# Side-chain changes in a nanobody designed against a PadR-family regulator

The target was the transcription regulator PadR N-terminal domain-containing protein from Bacteroidota.

Target sequence: MKNLGNLEETVLLLVMIMDEPYGYAIADEYMAQTGQQISISAIHTVLMRLEKKGLIETKMDGATESRGGRRKKVCIATPSGKAIIQSLKENRMKLWSQVQGL

Starting nanobody, numbered sequentially along the chain: EVQLVESGGGVVQPGGSLRLSCAASGFTIRDYGMYWYRQAAGIERELIASISRKGFTLYVDSVKGRFTISRDNSENTMYLQMNSLRAEDTGLYYCARNGFDGDSDGLPEMYWGQGTLVTVSS

Folding the sequences together gives this model.
């Protein structure tokens, strides 16, 4: 199973939550959901790492494609990306069920 | 032109309530994460609440349970309902939007309102 850092996990979850996740929209959602600042370059770096791990795919897409609008690099979680998120959730819930005294 | 105009500040006693409004123009608030910041005298602005484009809300611990962020897309207006006010809530309250514009690799510049003053005193 591939290792997933905290930021990678968060960004992968955002890709799964959002309708058309692309770099700037992901950064905006990240800040609003976490209260933490993030640069566009940090988001792009994380997306590249997720893609290299086979956890997301990217496509060039856009509302004004071929008519002079800029195409967007839209992200989609792969079956592997969804599976790793589910496994992480299950493992954490298993550990949380053993915690007492909170 | 992006503009944010806060209103609803005033003087209240401890335990009182206020509702702040942030009227937005030049953009549609539904399409952006929106924020409330607070600045007490001699301190940097601090984030106190946000609402994401997906509608998820975040609060810092000091206001959680007392403040509620919301927005009315038909009025293009965001609100902050502040209940159980304390002296420590005194400050200048700003609404804000991220300025991610597609050409920057750095941290986002923010669009700010001018602020509305809240004073909590007996």
């Amino acid at each position: 199973m591939k290792n997933l850092g905290n930021l990678e996990e968060t960004v992968l979850l955002l890709v799964m939550i959002m309708d058309e996740p692309y770099g700037y929209a992901i950064a905006d959602e990240y800040m609003a959901q976490t209260g933490q600042q993030i640069s566009i370059s940090a988001i792009h770096t994380v997306l590249m790492r997720l893609e290299k791990k086979g956890l997301i795919e990217t496509k060039m897409d856009g509302a004004t494609e071929s008519r002079g609008g800029r195409r967007k690099k839209v992200c989609i979680a792969t079956p592997s990306g969804k599976a790793i998120i589910q496994s992480l959730k299950e493992n954490r819930m298993k550990l949380w069920s053993q915690v007492q005294g909170l | 032109e992006v503009q944010l105009v806060e209103s609803g500040g005033g003087v209240v006693q401890p335990g009182g309530s206020l509702r702040l409004s942030c009227a937005a123009s030049g953009f549609t608030i539904r399409d952006y994460g929106m924020y409330w910041y607070r600045q007490a005298a001699g301190i940097e602005r601090e984030l106190i609440a946000s609402i994401s484009r997906k509608g998820f809300t975040l609060y810092v611990d000091s206001v959680k349970g007392r403040f509620t962020i919301s927005r009315d897309n038909s009025e293009n207006t965001m609100y902050l309902q502040m209940n159980s006010l304390r002296a420590e809530d005194t400050g200048l309250y700003y609404c804000a939007r991220n300025g991610f514009d597609g050409d920057s690799d750095g941290l986002p510049e923010m669009y700010w309102g001018q602020g509305t003053l809240v004073t909590v005193s007996s």

All structures and binding outcomes described here were computed by a predictive model rather than measured.

(1) The change N98→I, in CDR3, was expected to reduce affinity greatly relative to the starting baseline. The asparagine had hydrogen-bonded to target D28 and rested against target M31, whereas the variant could not be placed reliably on the target. A branched, nonpolar side chain may have fitted poorly beside the charged aspartate. The change was discarded.

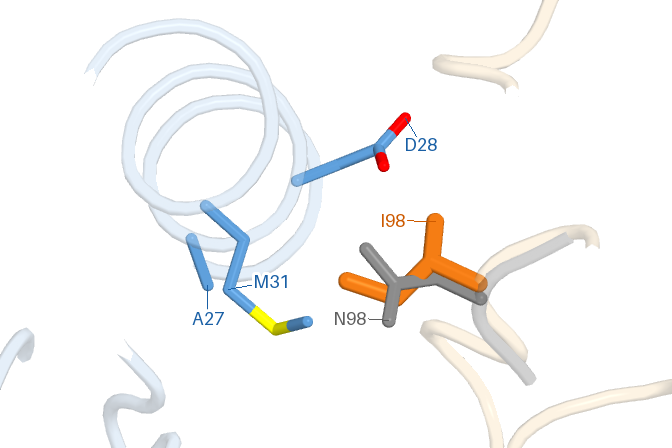
N98→I overlaid on the baseline pose near target A27, D28 and M31, with the old side chain in gray, the new in orange and target residues in blue. These views use one predicted model apiece and draw its polar contacts as dashes; the description keeps to bonds found in a majority of the models.

(2) G99→R, also in CDR3, was predicted to enhance affinity and entered the baseline. Neither residue made a persistent target contact, so any benefit was probably indirect, perhaps from restricting the loop once the flexible glycine was gone. Elsewhere, binder K54 gained a backbone hydrogen bond to target E29, while binder D105 lost its backbone-to-backbone bond with target S41.

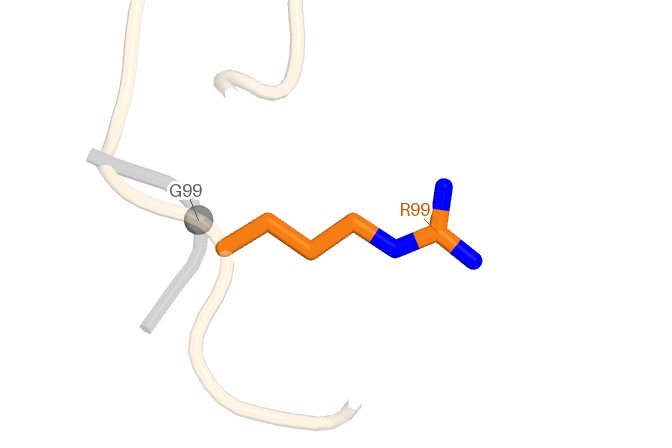
G99→R, with no target residue near enough to be drawn.

(3) For the CDR3 pair F100→I + L107→W, a large reduction in affinity was expected. Binder F100 had lain against target Y24, D28, M31 and I40, and binder L107 against target Q37 and I38. The variant gave no dependable complex and was dropped. Either the loss of the flat ring or the added bulk of tryptophan could have been responsible.

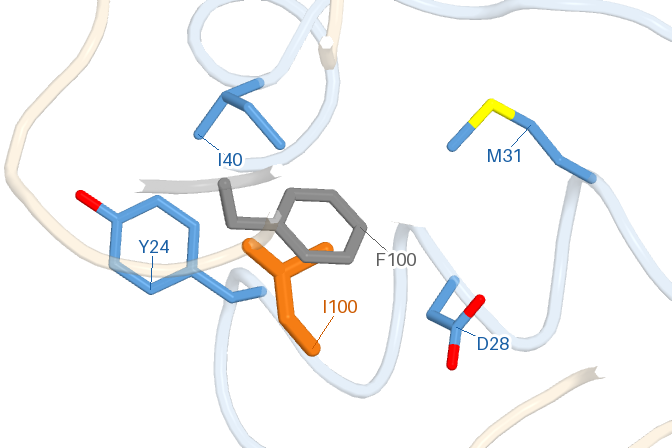
F100→I among target Y24, D28, M31 and I40.

(4) R53→K, in CDR2, left predicted affinity about the same. Both residues bonded to target E29 through their own backbone, and both carried a positive charge, which plausibly explained the tolerance. Binder Y35 gained hydrogen bonds to target D28, and framework L47 met target G35, but the baseline kept its arginine.

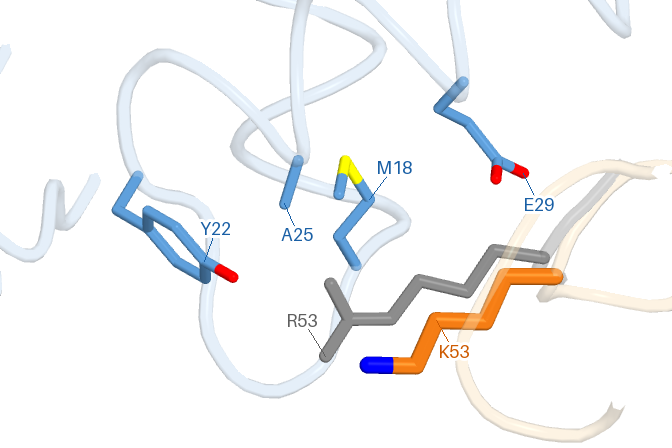
R53→K with target M18, Y22, A25 and E29.

(5) Y35→S + S104→Y, in CDR1 and CDR3, was expected to reduce affinity sharply and was rejected. Binder Y35 had packed against target A32 and hydrogen-bonded to its backbone, while binder S104 had only grazed target I40. No reliable binding arrangement emerged afterwards. Serine may have been too short to replace Y35, although crowding by the new tyrosine was also possible.

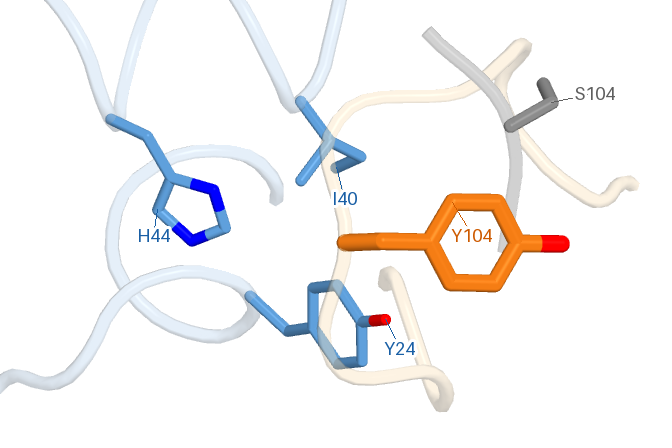
S104→Y overlaid on the baseline pose near target Y24, I40 and H44.

(6) Little change in affinity was predicted for S50→T + D105→E, in CDR2 and CDR3. Threonine preserved the hydrogen bond to the backbone of target A32 and added packing there. Glutamate only brushed target S39 and S41, where aspartate had packed against S41 and made a backbone hydrogen bond to it. Other contacts also lapsed, including that of binder F100 with target M31. Gains and losses may have offset each other, and neither change was kept.

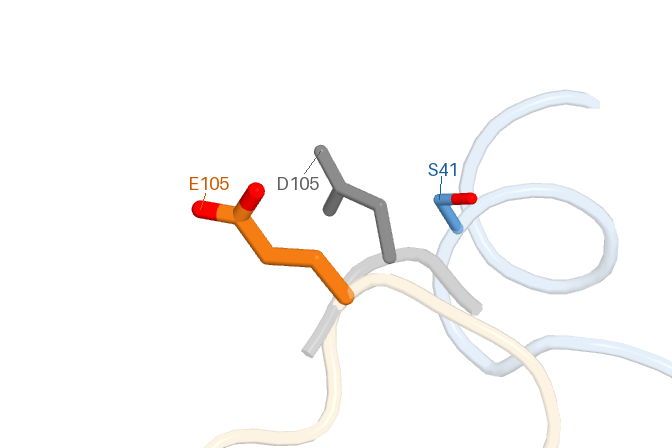
D105→E beside target S41.

(7) The CDR2 change I51→V was expected to enhance affinity, and it was carried forward. Both residues scarcely reached target A32, so direct contact did not explain the result. The smaller side chain may have let the nanobody settle differently, since binder Y35 gained a hydrogen bond to target D28, binder L47 packed against target G35, and the backbone of binder G102 bonded to target Y24.

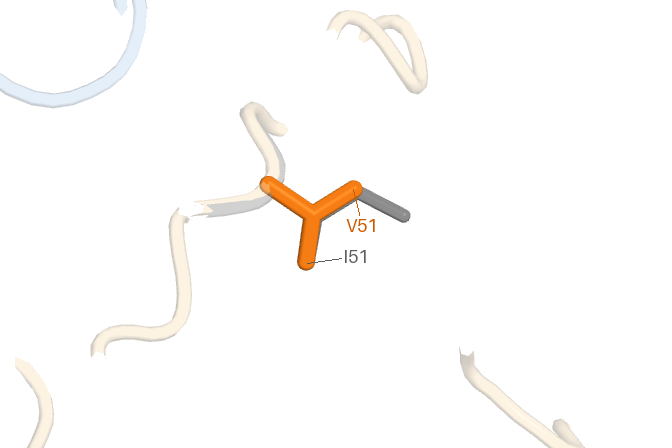
I51→V, with no target residue within drawing distance.

(8) With Y35→F + F100→P, in CDR1 and CDR3, expected affinity was essentially unchanged, and the baseline stood. Lacking the hydroxyl, binder F35 lost the hydrogen bonds to target D28 and A32 but still packed against target M31 and A32. Proline retained only target Y24 among the partners of F100, and binder G102 and D105 lost backbone bonds. New contacts may have compensated, as binder Y32 and N98 engaged target Y24 and binder P108 reached target I38.

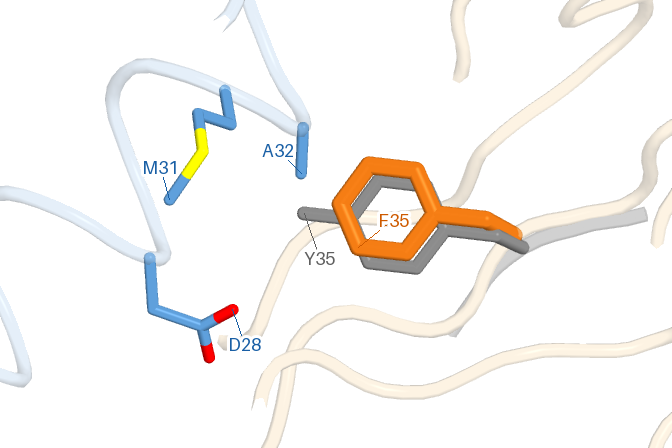
Y35→F with target D28, M31 and A32.

(9) Predicted affinity fell steeply with L58→P + F100→M, in CDR2 and CDR3. Binder L58 had rested on target T34, and F100 on the patch around target M31, but the variant had no credible pose and was set aside. Proline may have distorted the strand, or flexible methionine may have substituted poorly for the ring; the effects could not be separated.

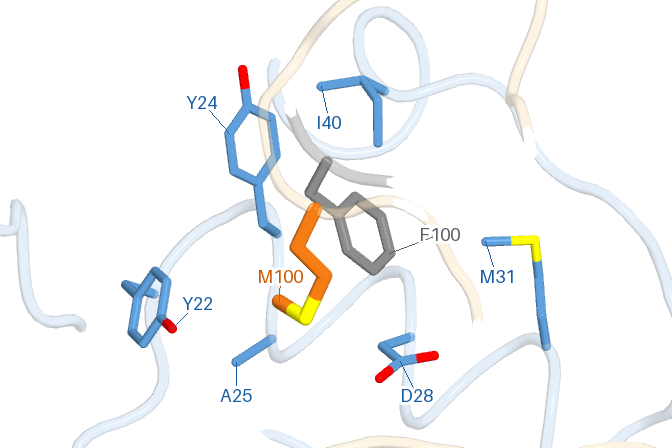
F100→M overlaid on the baseline pose, with target residues including Y24, D28, M31 and I40.

(10) On its own, the CDR3 change F100→R was expected to reduce affinity greatly. Arginine still lay against target Y24 and added a hydrogen bond to target Y22, but gave up the packing on target D28, M31 and I40. Backbone bonds from binder K54, D105 and G106 to target E29, S41 and I40, respectively, also disappeared. A long, charged side chain apparently suited this largely nonpolar patch poorly, despite the nearby aspartate, and phenylalanine was retained.

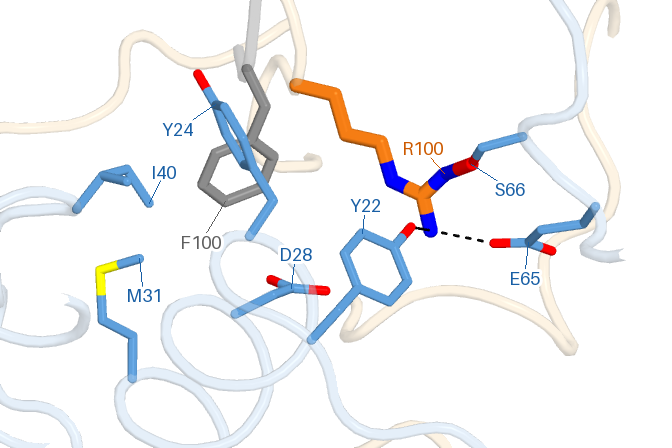
F100→R with target residues including Y22, Y24, D28, M31 and I40.

(11) S52→R + F100→V, in CDR2 and CDR3, brought a large predicted loss of affinity and was not adopted. Binder S52 had hydrogen-bonded to target E29 and sat against target A32, while F100 had covered its usual patch. The variant could not be positioned with confidence. Arginine may have been too large for its site, or valine too short to span the patch.

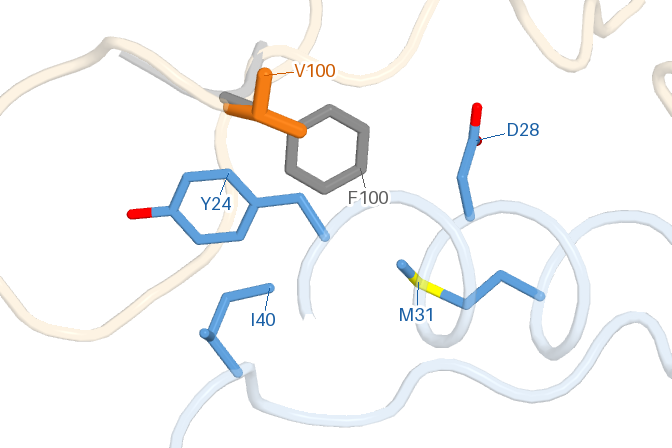
F100→V overlaid on the baseline pose near target Y24, D28, M31 and I40.

(12) The CDR3 variant D103→K + G106→P was expected to reduce affinity severely. Binder D103 had made no lasting contact, but G106 had shared a backbone-to-backbone hydrogen bond with target I40. No trustworthy complex was obtained, and the baseline remained. Proline lacks an amide hydrogen and restricts backbone shape, so it may have disrupted that pairing, though the charge reversal could also have contributed.

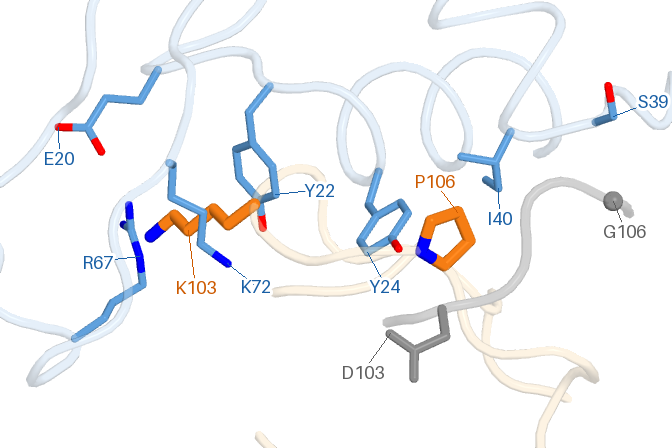
D103→K + G106→P overlaid on the baseline pose, with target residues including Y22, Y24, S39 and I40.

(13) Enhanced affinity was predicted for I29→F + L58→F, in CDR1 and CDR2, and both changes joined the baseline. Binder position 29 made no stable target contact before or after. Binder F58 kept the packing on target T34 and extended it to target G35, while binder R53 and K54 lost backbone bonds to target E29 and K54 left target I17. The broader ring at 58 offered a plausible explanation, but an indirect contribution from F29 could not be excluded.

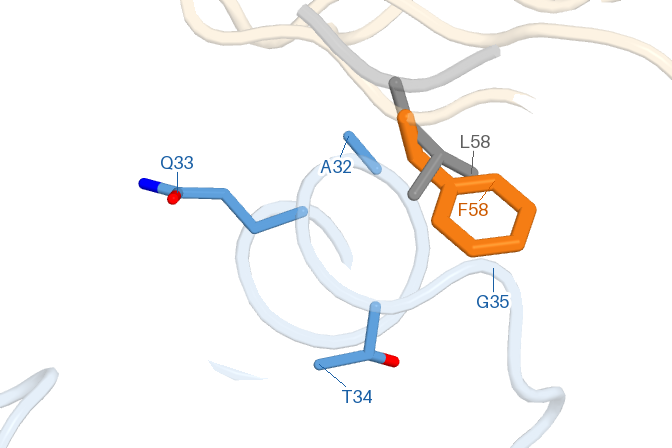
L58→F beside target A32, Q33, T34 and G35.

(14) D31→T + Y32→T, in CDR1, made no appreciable difference to expected affinity and was not retained. Both original residues had only skimmed target D28; afterwards binder T32 still did so, and T31 had no consistent partner. These side chains appeared peripheral to the interface.

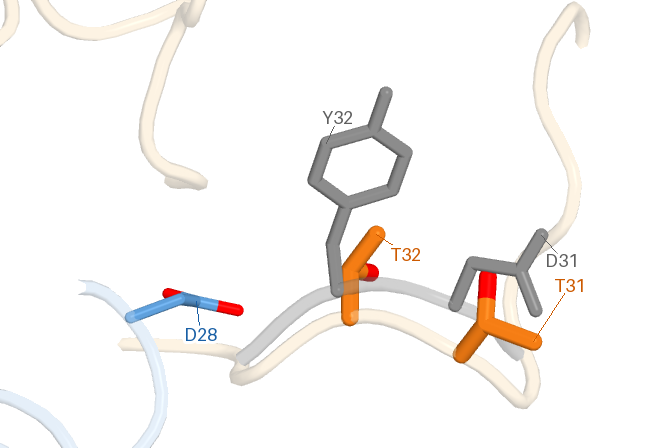
D31→T + Y32→T near target D28.

(15) Affinity was expected to stay about level with N98→G, in CDR3, so the baseline kept asparagine. Glycine lost both the hydrogen bond to target D28 and the packing on target M31. Those contacts therefore seemed dispensable, suggesting that isoleucine in variant 1, albeit on an earlier baseline, had suffered from the shape it introduced.

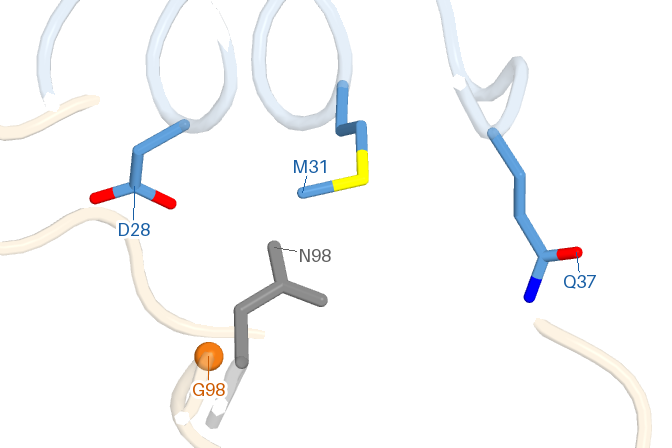
N98→G with target D28, M31 and Q37.

(16) The CDR2 change S52→W was predicted to reduce affinity greatly and was rejected. In this baseline, serine lay in only light contact with target E29, A32 and Q33, yet tryptophan left no convincing pose. There was probably too little room against the target helix for a large ring, a reading also consistent with the arginine in variant 11.

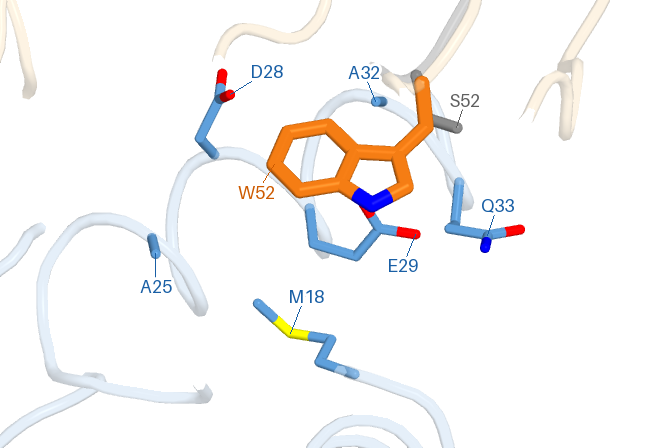
S52→W with target residues including E29, A32 and Q33.

The best design overall was variant 13, which carried I29→F + I51→V + L58→F + G99→R and was expected to have far higher affinity than the start. Its interface was predicted with confidence.

Final sequence: EVQLVESGGGVVQPGGSLRLSCAASGFTFRDYGMYWYRQAAGIERELIASVSRKGFTFYVDSVKGRFTISRDNSENTMYLQMNSLRAEDTGLYYCARNRFDGDSDGLPEMYWGQGTLVTVSS

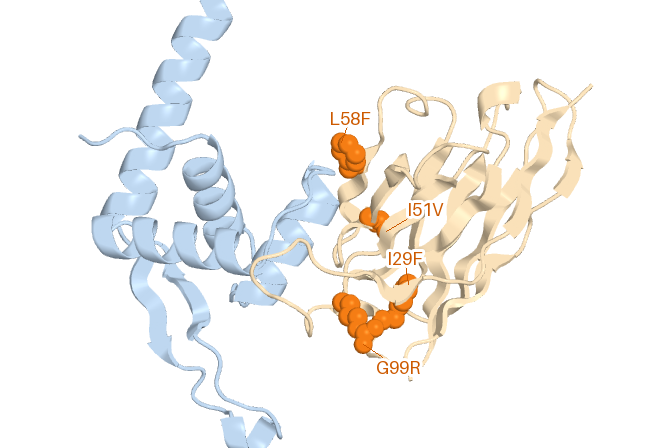
The final complex, with the target in pale blue, the binder in pale orange and side chains that differ from the start as orange spheres.

Taken together, the predictions favored a binder that covered the helical face of the target from Y24 to T34, and the adjoining stretch to S41, with aromatic and nonpolar side chains. Binder F100 spanned target Y24, D28, M31 and I40, while binder Y35 packed against target M31 and A32 and bonded to target D28. Binder F56 and F58 covered target Q33 to G35, and binder L107 and P108 lay against target Q37, I38 and M31. Polar contacts included a hydrogen bond from binder S50, where threonine also fitted, to target A32, a salt bridge from binder K54 to target D19, and backbone pairing between CDR3 and target S41. With little or no direct contact, valine was favored at binder position 51 and arginine at 99, while F29 and F58 were favored as a pair.

The predictions disfavored tryptophan at binder position 52 and isoleucine at 98, where compact residues seemed better suited, as well as arginine at 100. Phenylalanine was the safest choice at 100, since the only replacement that held level was proline combined with Y35→F. Proline at 58 or 106, serine at 35 and tryptophan at 107 also warranted caution, although each was tested only alongside another change.